Target, a YopX domain-containing protein from Bacillaceae: MANYESRMRTSYFNVKDEDAFLNEINELELDADIEKTDHGFILLGSDFTYGSQEQLDENGDYIGEKEVSVFTIIQNHLKEGEIVLVNSIGYEKMKYLHGTSFIITPKVVLSVCAEEAVKEKAVELGLLTKDQADNLECIL

Starting design, a 75-residue minibinder: MSNFVYEPTDGDGPANPADLLLQLVIEELRERGKTPDNPEDRKVIRRIAAQVMHLPGVRNADELREAVRRVVARQ

Co-folded model of the target and the binder:
Amino acid sequence: MANYESRMRTSYFNVKDEDAFLNEINELELDADIEKTDHGFILLGSDFTYGSQEQLDENGDYIGEKEVSVFTIIQNHLKEGEIVLVNSIGYEKMKYLHGTSFIITPKVVLSVCAEEAVKEKAVELGLLTKDQADNLECIL
Amino acid sequence: MSNFVYEPTDGDGPANPADLLLQLVIEELRERGKTPDNPEDRKVIRRIAAQVMHLPGVRNADELREAVRRVVARQ
């Protein structure tokens, strides 16, 4: 049986309106702890890229769930000029191991996966051709 | 997803690559009768999104859509 597990955390970051950020993020069903520190906020937990938000009608009655991107919520609340680093690992037993890092700014989310980054560096350094890198993978 | 090139549009469109990925996964799974309203389906949505997010060689929206389709088809 496959059991995917993940660990994920952010750097410290500051937001424009702390109460507004906490109100929005605390509405979500997230697999993360949210901490306010002297250095700003941090999120840490399992895979918290997405969260579930209850949808209610005009009477307050439940009508469904909406999946939302936590990165989008962070982007919308970041102070201008702020940059957030996010580190994420995931694995399914010992067969598959993954690592990805993200940079979040108010305007951009950049992601880099570890396997792709090292292959690109190896091609740059002449250790692999592009074709060799494209055919090199860690799978069973 | 690595060095992913995406320019968000104004309005309702995806704001970033993670948002785009979520939209594409939900779209593809809806064709197979799954919906985020169902808790079991939400688990599938997130598992597929995680699988695609960590894939090497996905650098733009076209490659992302194709990667989502391939991962969903293997389920």

The site spans the target's β-strands and neighbouring helices and loops. The binder's N-terminal loop runs along the strand bearing target S111 and C113, helix 1 lies against target Y50 and F71, and helix 2 reaches from target E67 to H98 and F102. All structures and effects on binding described here are computed, not measured. Each change is to a binder residue, and each variant is compared with the running best, initially the starting design.

## Variant 1: A15S

A15S is predicted to be neutral. In the loop before helix 1, alanine and serine both only graze target T72 and Q75, and the added hydroxyl finds no steady partner. The starting design remains the running best.

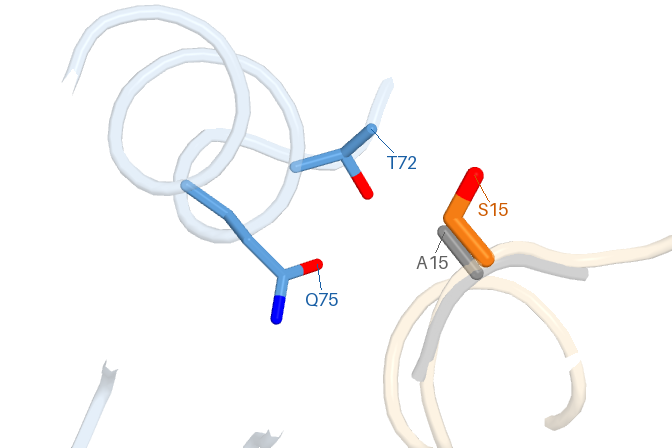
A15S beside target T72 and Q75, with the old side chain gray, the new one orange and target residues blue, as in all the close-ups. Here and below, any dashes link polar atoms that lie close in one sampled model; only those that persist from model to model count as bonds in the text.

## Variant 2: P56G

P56G scores far below the running best and is dropped. The proline, in the loop after helix 2, only brushes target C113, E115 and E116, yet with glycine the binder cannot be placed reliably. Such light contacts do not explain the loss; the proline may instead hold the loop in shape.

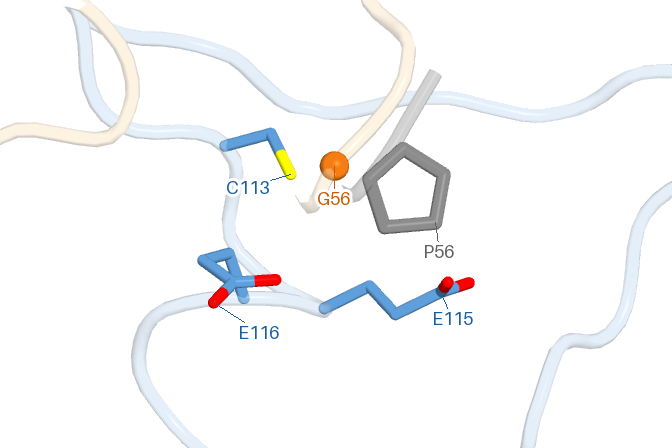
P56G with target C113, E115 and E116.

## Variant 3: R46N

R46N is predicted to be deleterious and is not kept. From helix 2, the arginine rests against target G51, hydrogen-bonds to S52 and forms a salt bridge with E67. Asparagine manages just a hydrogen bond to E67. New contacts from binder D19 and P56 apparently do not make up for the lost reach and charge.

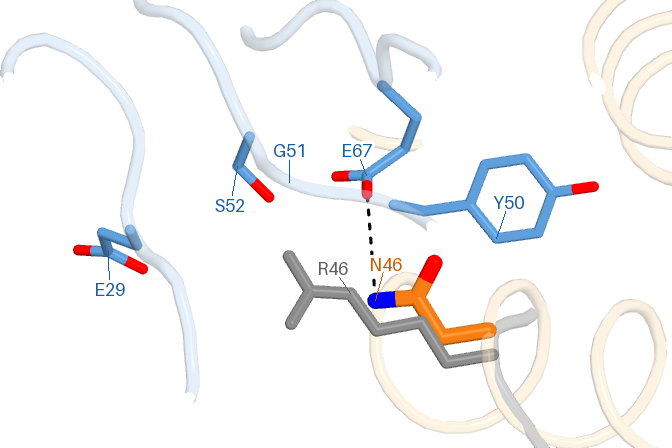
R46N with target G51, S52 and E67.

## Variant 4: F4Y/P17G/P56L

F4Y/P17G/P56L is a much poorer predicted binder and is discarded. Beforehand, binder F4 grazes target S111, P17 at the start of helix 1 touches target V109, and P56 lies lightly against target C113, E115 and E116. The variant has no dependable placement. Removing two prolines may loosen the backbone, but the three effects cannot be separated.

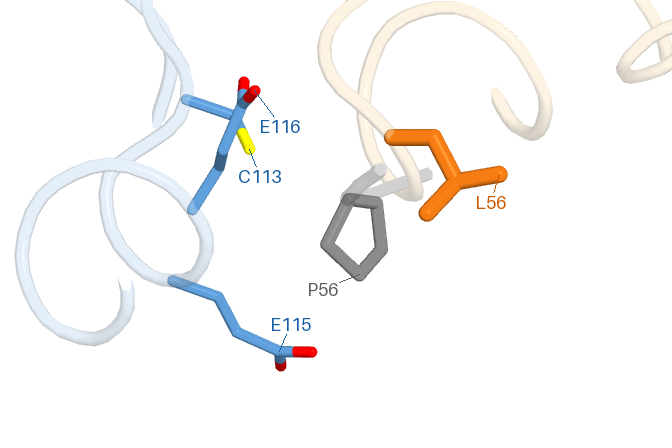
P56L with target C113, E115 and E116.

## Variant 5: N3V

N3V scores below the running best, which stays unchanged. In the N-terminal loop, the asparagine pairs backbone to backbone with target S111 and hydrogen-bonds to E120. Valine exchanges these bonds for nonpolar contact with target L110, and binder S2 loses its hold on target V112 and C113. The change probably disturbs the loop's alignment along the strand.

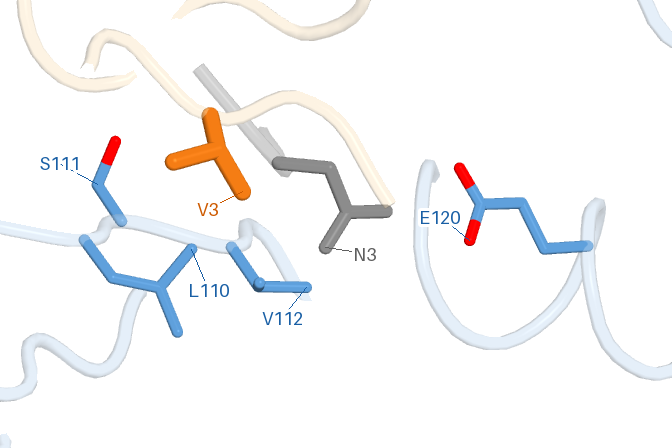
N3V with target L110, S111, V112 and E120.

## Variant 6: H54R

With H54R, the design is expected to be a much weaker binder, and the change is not adopted. The histidine, on helix 2, sits against target H98 and hydrogen-bonds to T100. With arginine, no reliable complex is predicted. A long, charged side chain may be unable to fit where the compact ring lies against the strand.

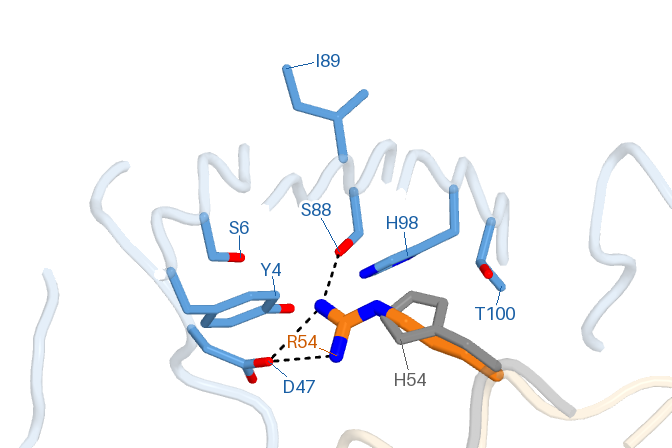
H54R with target residues including H98 and T100.

## Variant 7: A18H

A18H scores about level with the running best and is not carried forward. Near the start of helix 1, the alanine contacts target Y50 and F71 and makes a backbone hydrogen bond to Y50. Histidine keeps that bond and the F71 contact, but trades packing on Y50 for F102 and V109. There appears to be room for a larger residue, without a net gain.

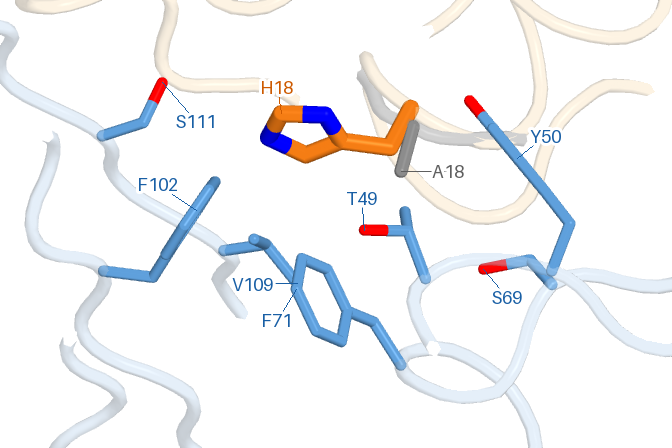
A18H with target Y50, F71, F102 and V109.

## Variant 8: A18P

A18P is predicted to be beneficial and becomes the running best. Proline retains the backbone hydrogen bond to target Y50 and nestles against F71 and V109, while binder P56 gains contact with target E115. Histidine also reaches V109, so that contact alone is an unlikely explanation. Proline is well suited to the first turn of a helix and may stiffen this one in a useful position.

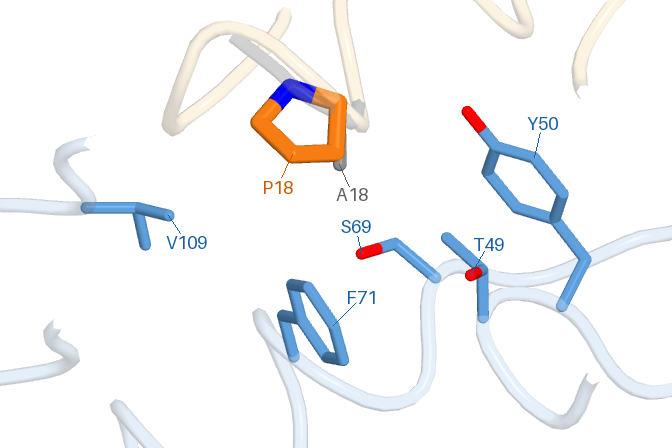
A18P with target Y50, F71 and V109.

## Variant 9: M1Q/D19V/R46F

M1Q/D19V/R46F scores far below the A18P design and is set aside. The binder shifts to a different pose. Its first residue loses the backbone hydrogen bond to target S111, and position 19 on helix 1 moves from target S69 to G99. F46 lies among target I89, Y91 and L97, without the arginine's bonds to S52 and E67. Losing those bonds plausibly contributes, though no change is isolated here.

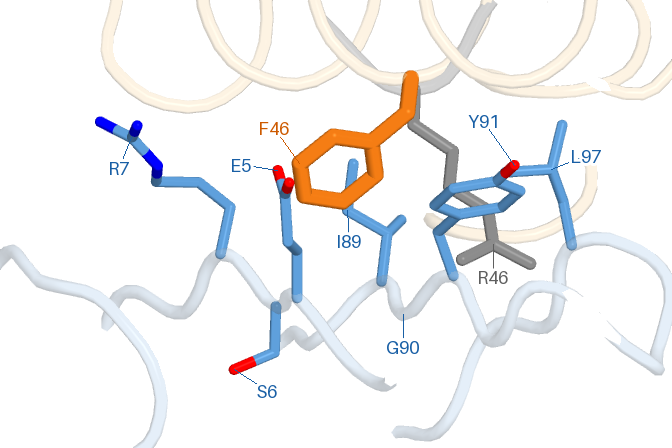
R46F with target I89, Y91 and L97, the old binder laid onto the new pose.

## Variant 10: N16S

N16S is predicted to be strongly deleterious and is not retained. Just before helix 1, the asparagine hydrogen-bonds to target T72 and Q75 and touches V109. Serine keeps only the bond to T72. Although binder D19 also gains a bond to that threonine, the longer amide seems necessary to span this patch.

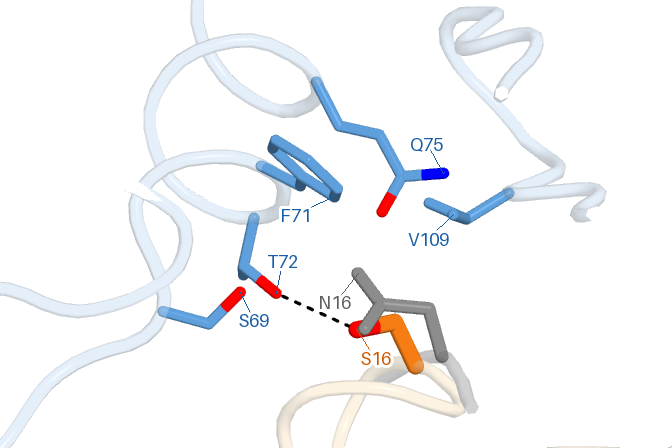
N16S with target T72, Q75 and V109.

## Variant 11: P17E/D37Q/A49G

P17E/D37Q/A49G is expected to be a far weaker binder, so the A18P design stands. In that design, binder P17 skims target V109, D37 in the loop between the helices hydrogen-bonds to the backbone of target E65, and A49 on helix 2 contacts target Y50. The variant yields no trustworthy arrangement. Glycine could destabilize the helix and glutamine could misplace the hydrogen bond, but neither is tested alone.

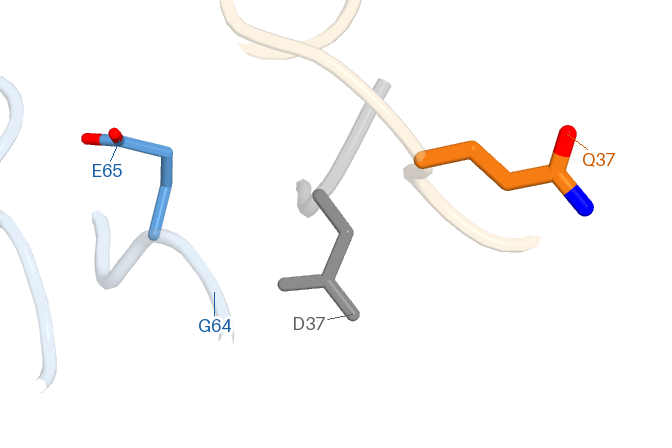
D37Q with target G64 and E65, the variant laid onto the earlier design's pose.

## Variant 12: Q23M/R47Y/Q51M

Q23M/R47Y/Q51M is a better predicted binder, and all three changes join A18P in the running best. On helix 2, R47 hardly reaches target M1, whereas tyrosine lies against target M1, Y4 and E92 and hydrogen-bonds to E92. M51 keeps the glutamine's contact with target Y96 and adds Y4. Position 23 on helix 1 has no lasting target contact either way.

Binder V44 also meets target M1, while binder R59 loses a salt bridge to target E116. Broader aromatic and nonpolar contact around the target's N-terminus is a likely source of the gain, but the credit belongs to the combination.

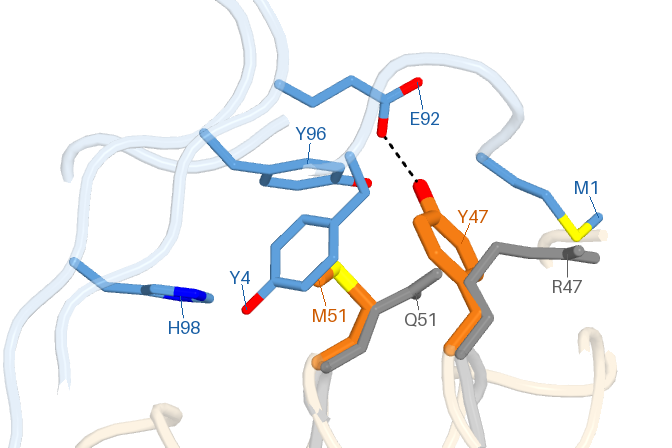
R47Y and Q51M with target M1, Y4, E92 and Y96.

## Variant 13: P17D/D19L/L22N

P17D/D19L/L22N scores far below the new running best and is dropped. With these helix 1 changes, the binder settles in another pose. Position 17 moves from the edge of target V109 to T49 and Y50, near the like charge of target D47. Position 19 leaves target S69 for a patch including S88 and I89. Position 22 gives up target Y50, E67 and V68 for Y4, Y96 and H98. The new contacts apparently compensate poorly, and no single change can be blamed.

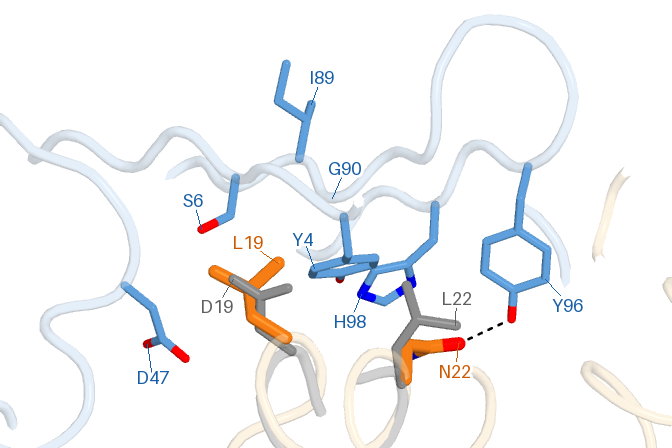
D19L and L22N with target Y4, I89, Y96 and H98, the old binder laid onto the new pose.

## Variant 14: R42M

R42M is a much poorer predicted binder and is not kept. The arginine on helix 2 lies along target E65 and E67, whereas methionine touches only E67. Binder D37 also loses its bond to the target E65 backbone, and binder M51 parts from target Y4. A positive charge probably suits this acidic surface better than a neutral chain of similar length.

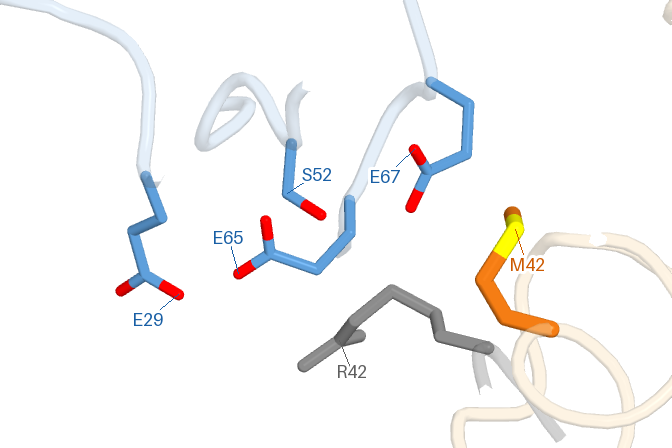
R42M with target E29, S52, E65 and E67.

## Variant 15: L22R/I26V/R59Y

L22R/I26V/R59Y is predicted to be highly deleterious, leaving the running best unchanged. Beforehand, binder L22 contacts target Y50, E67 and V68, I26 on the next helical turn contacts target E67, and the loop residue R59 sits near the like charge of target K130. The variant cannot be positioned with any certainty. Any relief of that repulsion is insufficient, and the responsible change is unresolved.

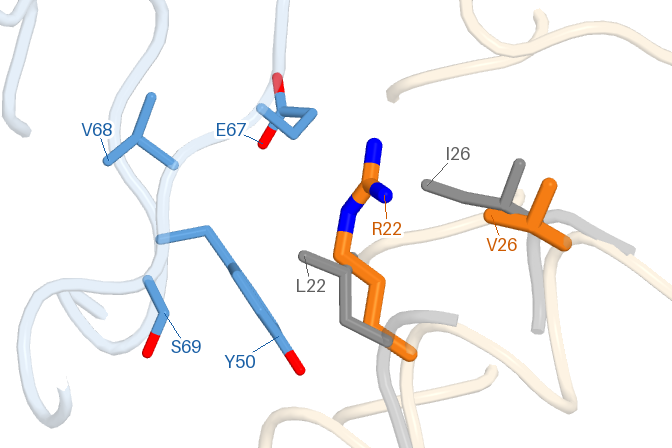
L22R and I26V with target Y50, E67, V68 and S69.

## Variant 16: L22Y

L22Y scores far below the running best and is discarded. Tyrosine keeps the leucine's contacts with target Y50 and E67 and adds a hydrogen bond to E67, but loses V68. Binder A49 separates from target Y50, while binder D19 gains bonds to target S69 and T72. These exchanges do not readily explain so large a drop, though the rigid ring may crowd the space around Y50.

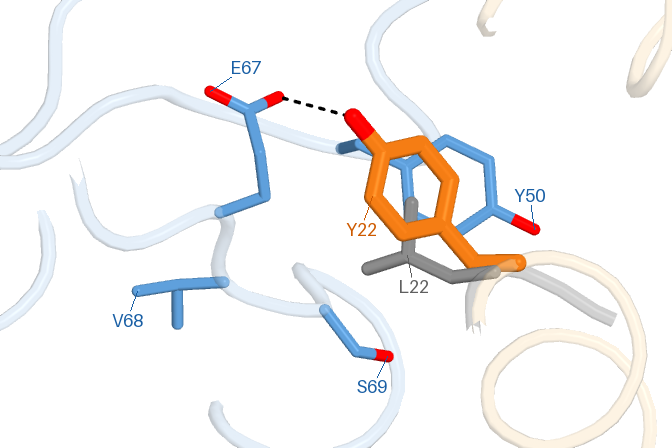
L22Y with target Y50, E67, V68 and S69.

## Variant 17: L22M

L22M is expected to be a stronger binder and becomes the running best. Methionine also contacts target Y50 and E67 without V68. Around it, binder P18 shifts from target F71 to Y50, D19 exchanges target S69 for a hydrogen bond to T72, and R42 leaves target E65 and gains a salt bridge with E29. Since tyrosine also brings the D19 bond, a more plausible explanation is that the slim, flexible side chain lets both helices settle better.

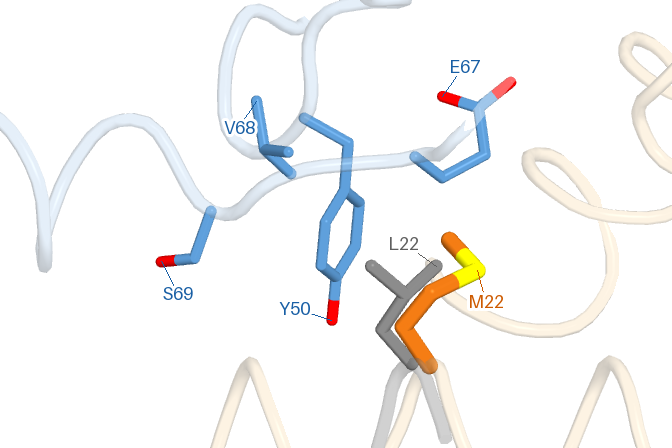
L22M with target Y50, E67, V68 and S69.

## Overall best design

The best design carries A18P/L22M/Q23M/R47Y/Q51M. It scores far above the starting design, and its interface is predicted with confidence.

Final sequence: MSNFVYEPTDGDGPANPPDLLMMLVIEELRERGKTPDNPEDRKVIRYIAAMVMHLPGVRNADELREAVRRVVARQ

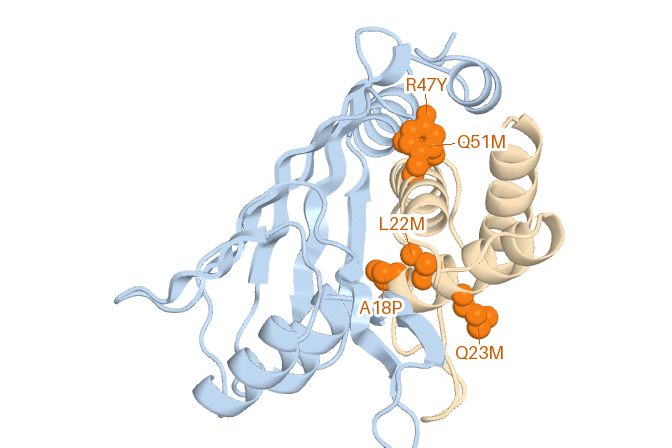
The whole final complex, with the target pale blue, the binder pale orange and side chains that differ from the start as orange spheres.

## What the predictions favor

Around helix 1, the predictions favor an asparagine at binder position 16 to bridge target T72 and Q75, proline at 18 beside target Y50 and V109, and a flexible, nonpolar methionine at 22 against target Y50 and E67.

On helix 2, they favor arginines at 42 and 46 facing target E29, S52 and E67, and histidine at 54 against target H98 and T100. Tyrosine at 47 and methionine at 51 cover the patch formed by target M1, Y4, E92 and Y96, although they are tested only together and alongside Q23M.

In the loops, the favored residues are asparagine at binder position 3, whose backbone pairs with target S111, and proline at 56 beside target E115 and E116.

The changes to avoid, on these predictions, are removal of either positive charge at 42 or 46, serine at 16, tyrosine at 22, arginine at 54, valine at 3 and glycine at 56. Replacing binder P17 also warrants caution, though that evidence comes only from combined changes.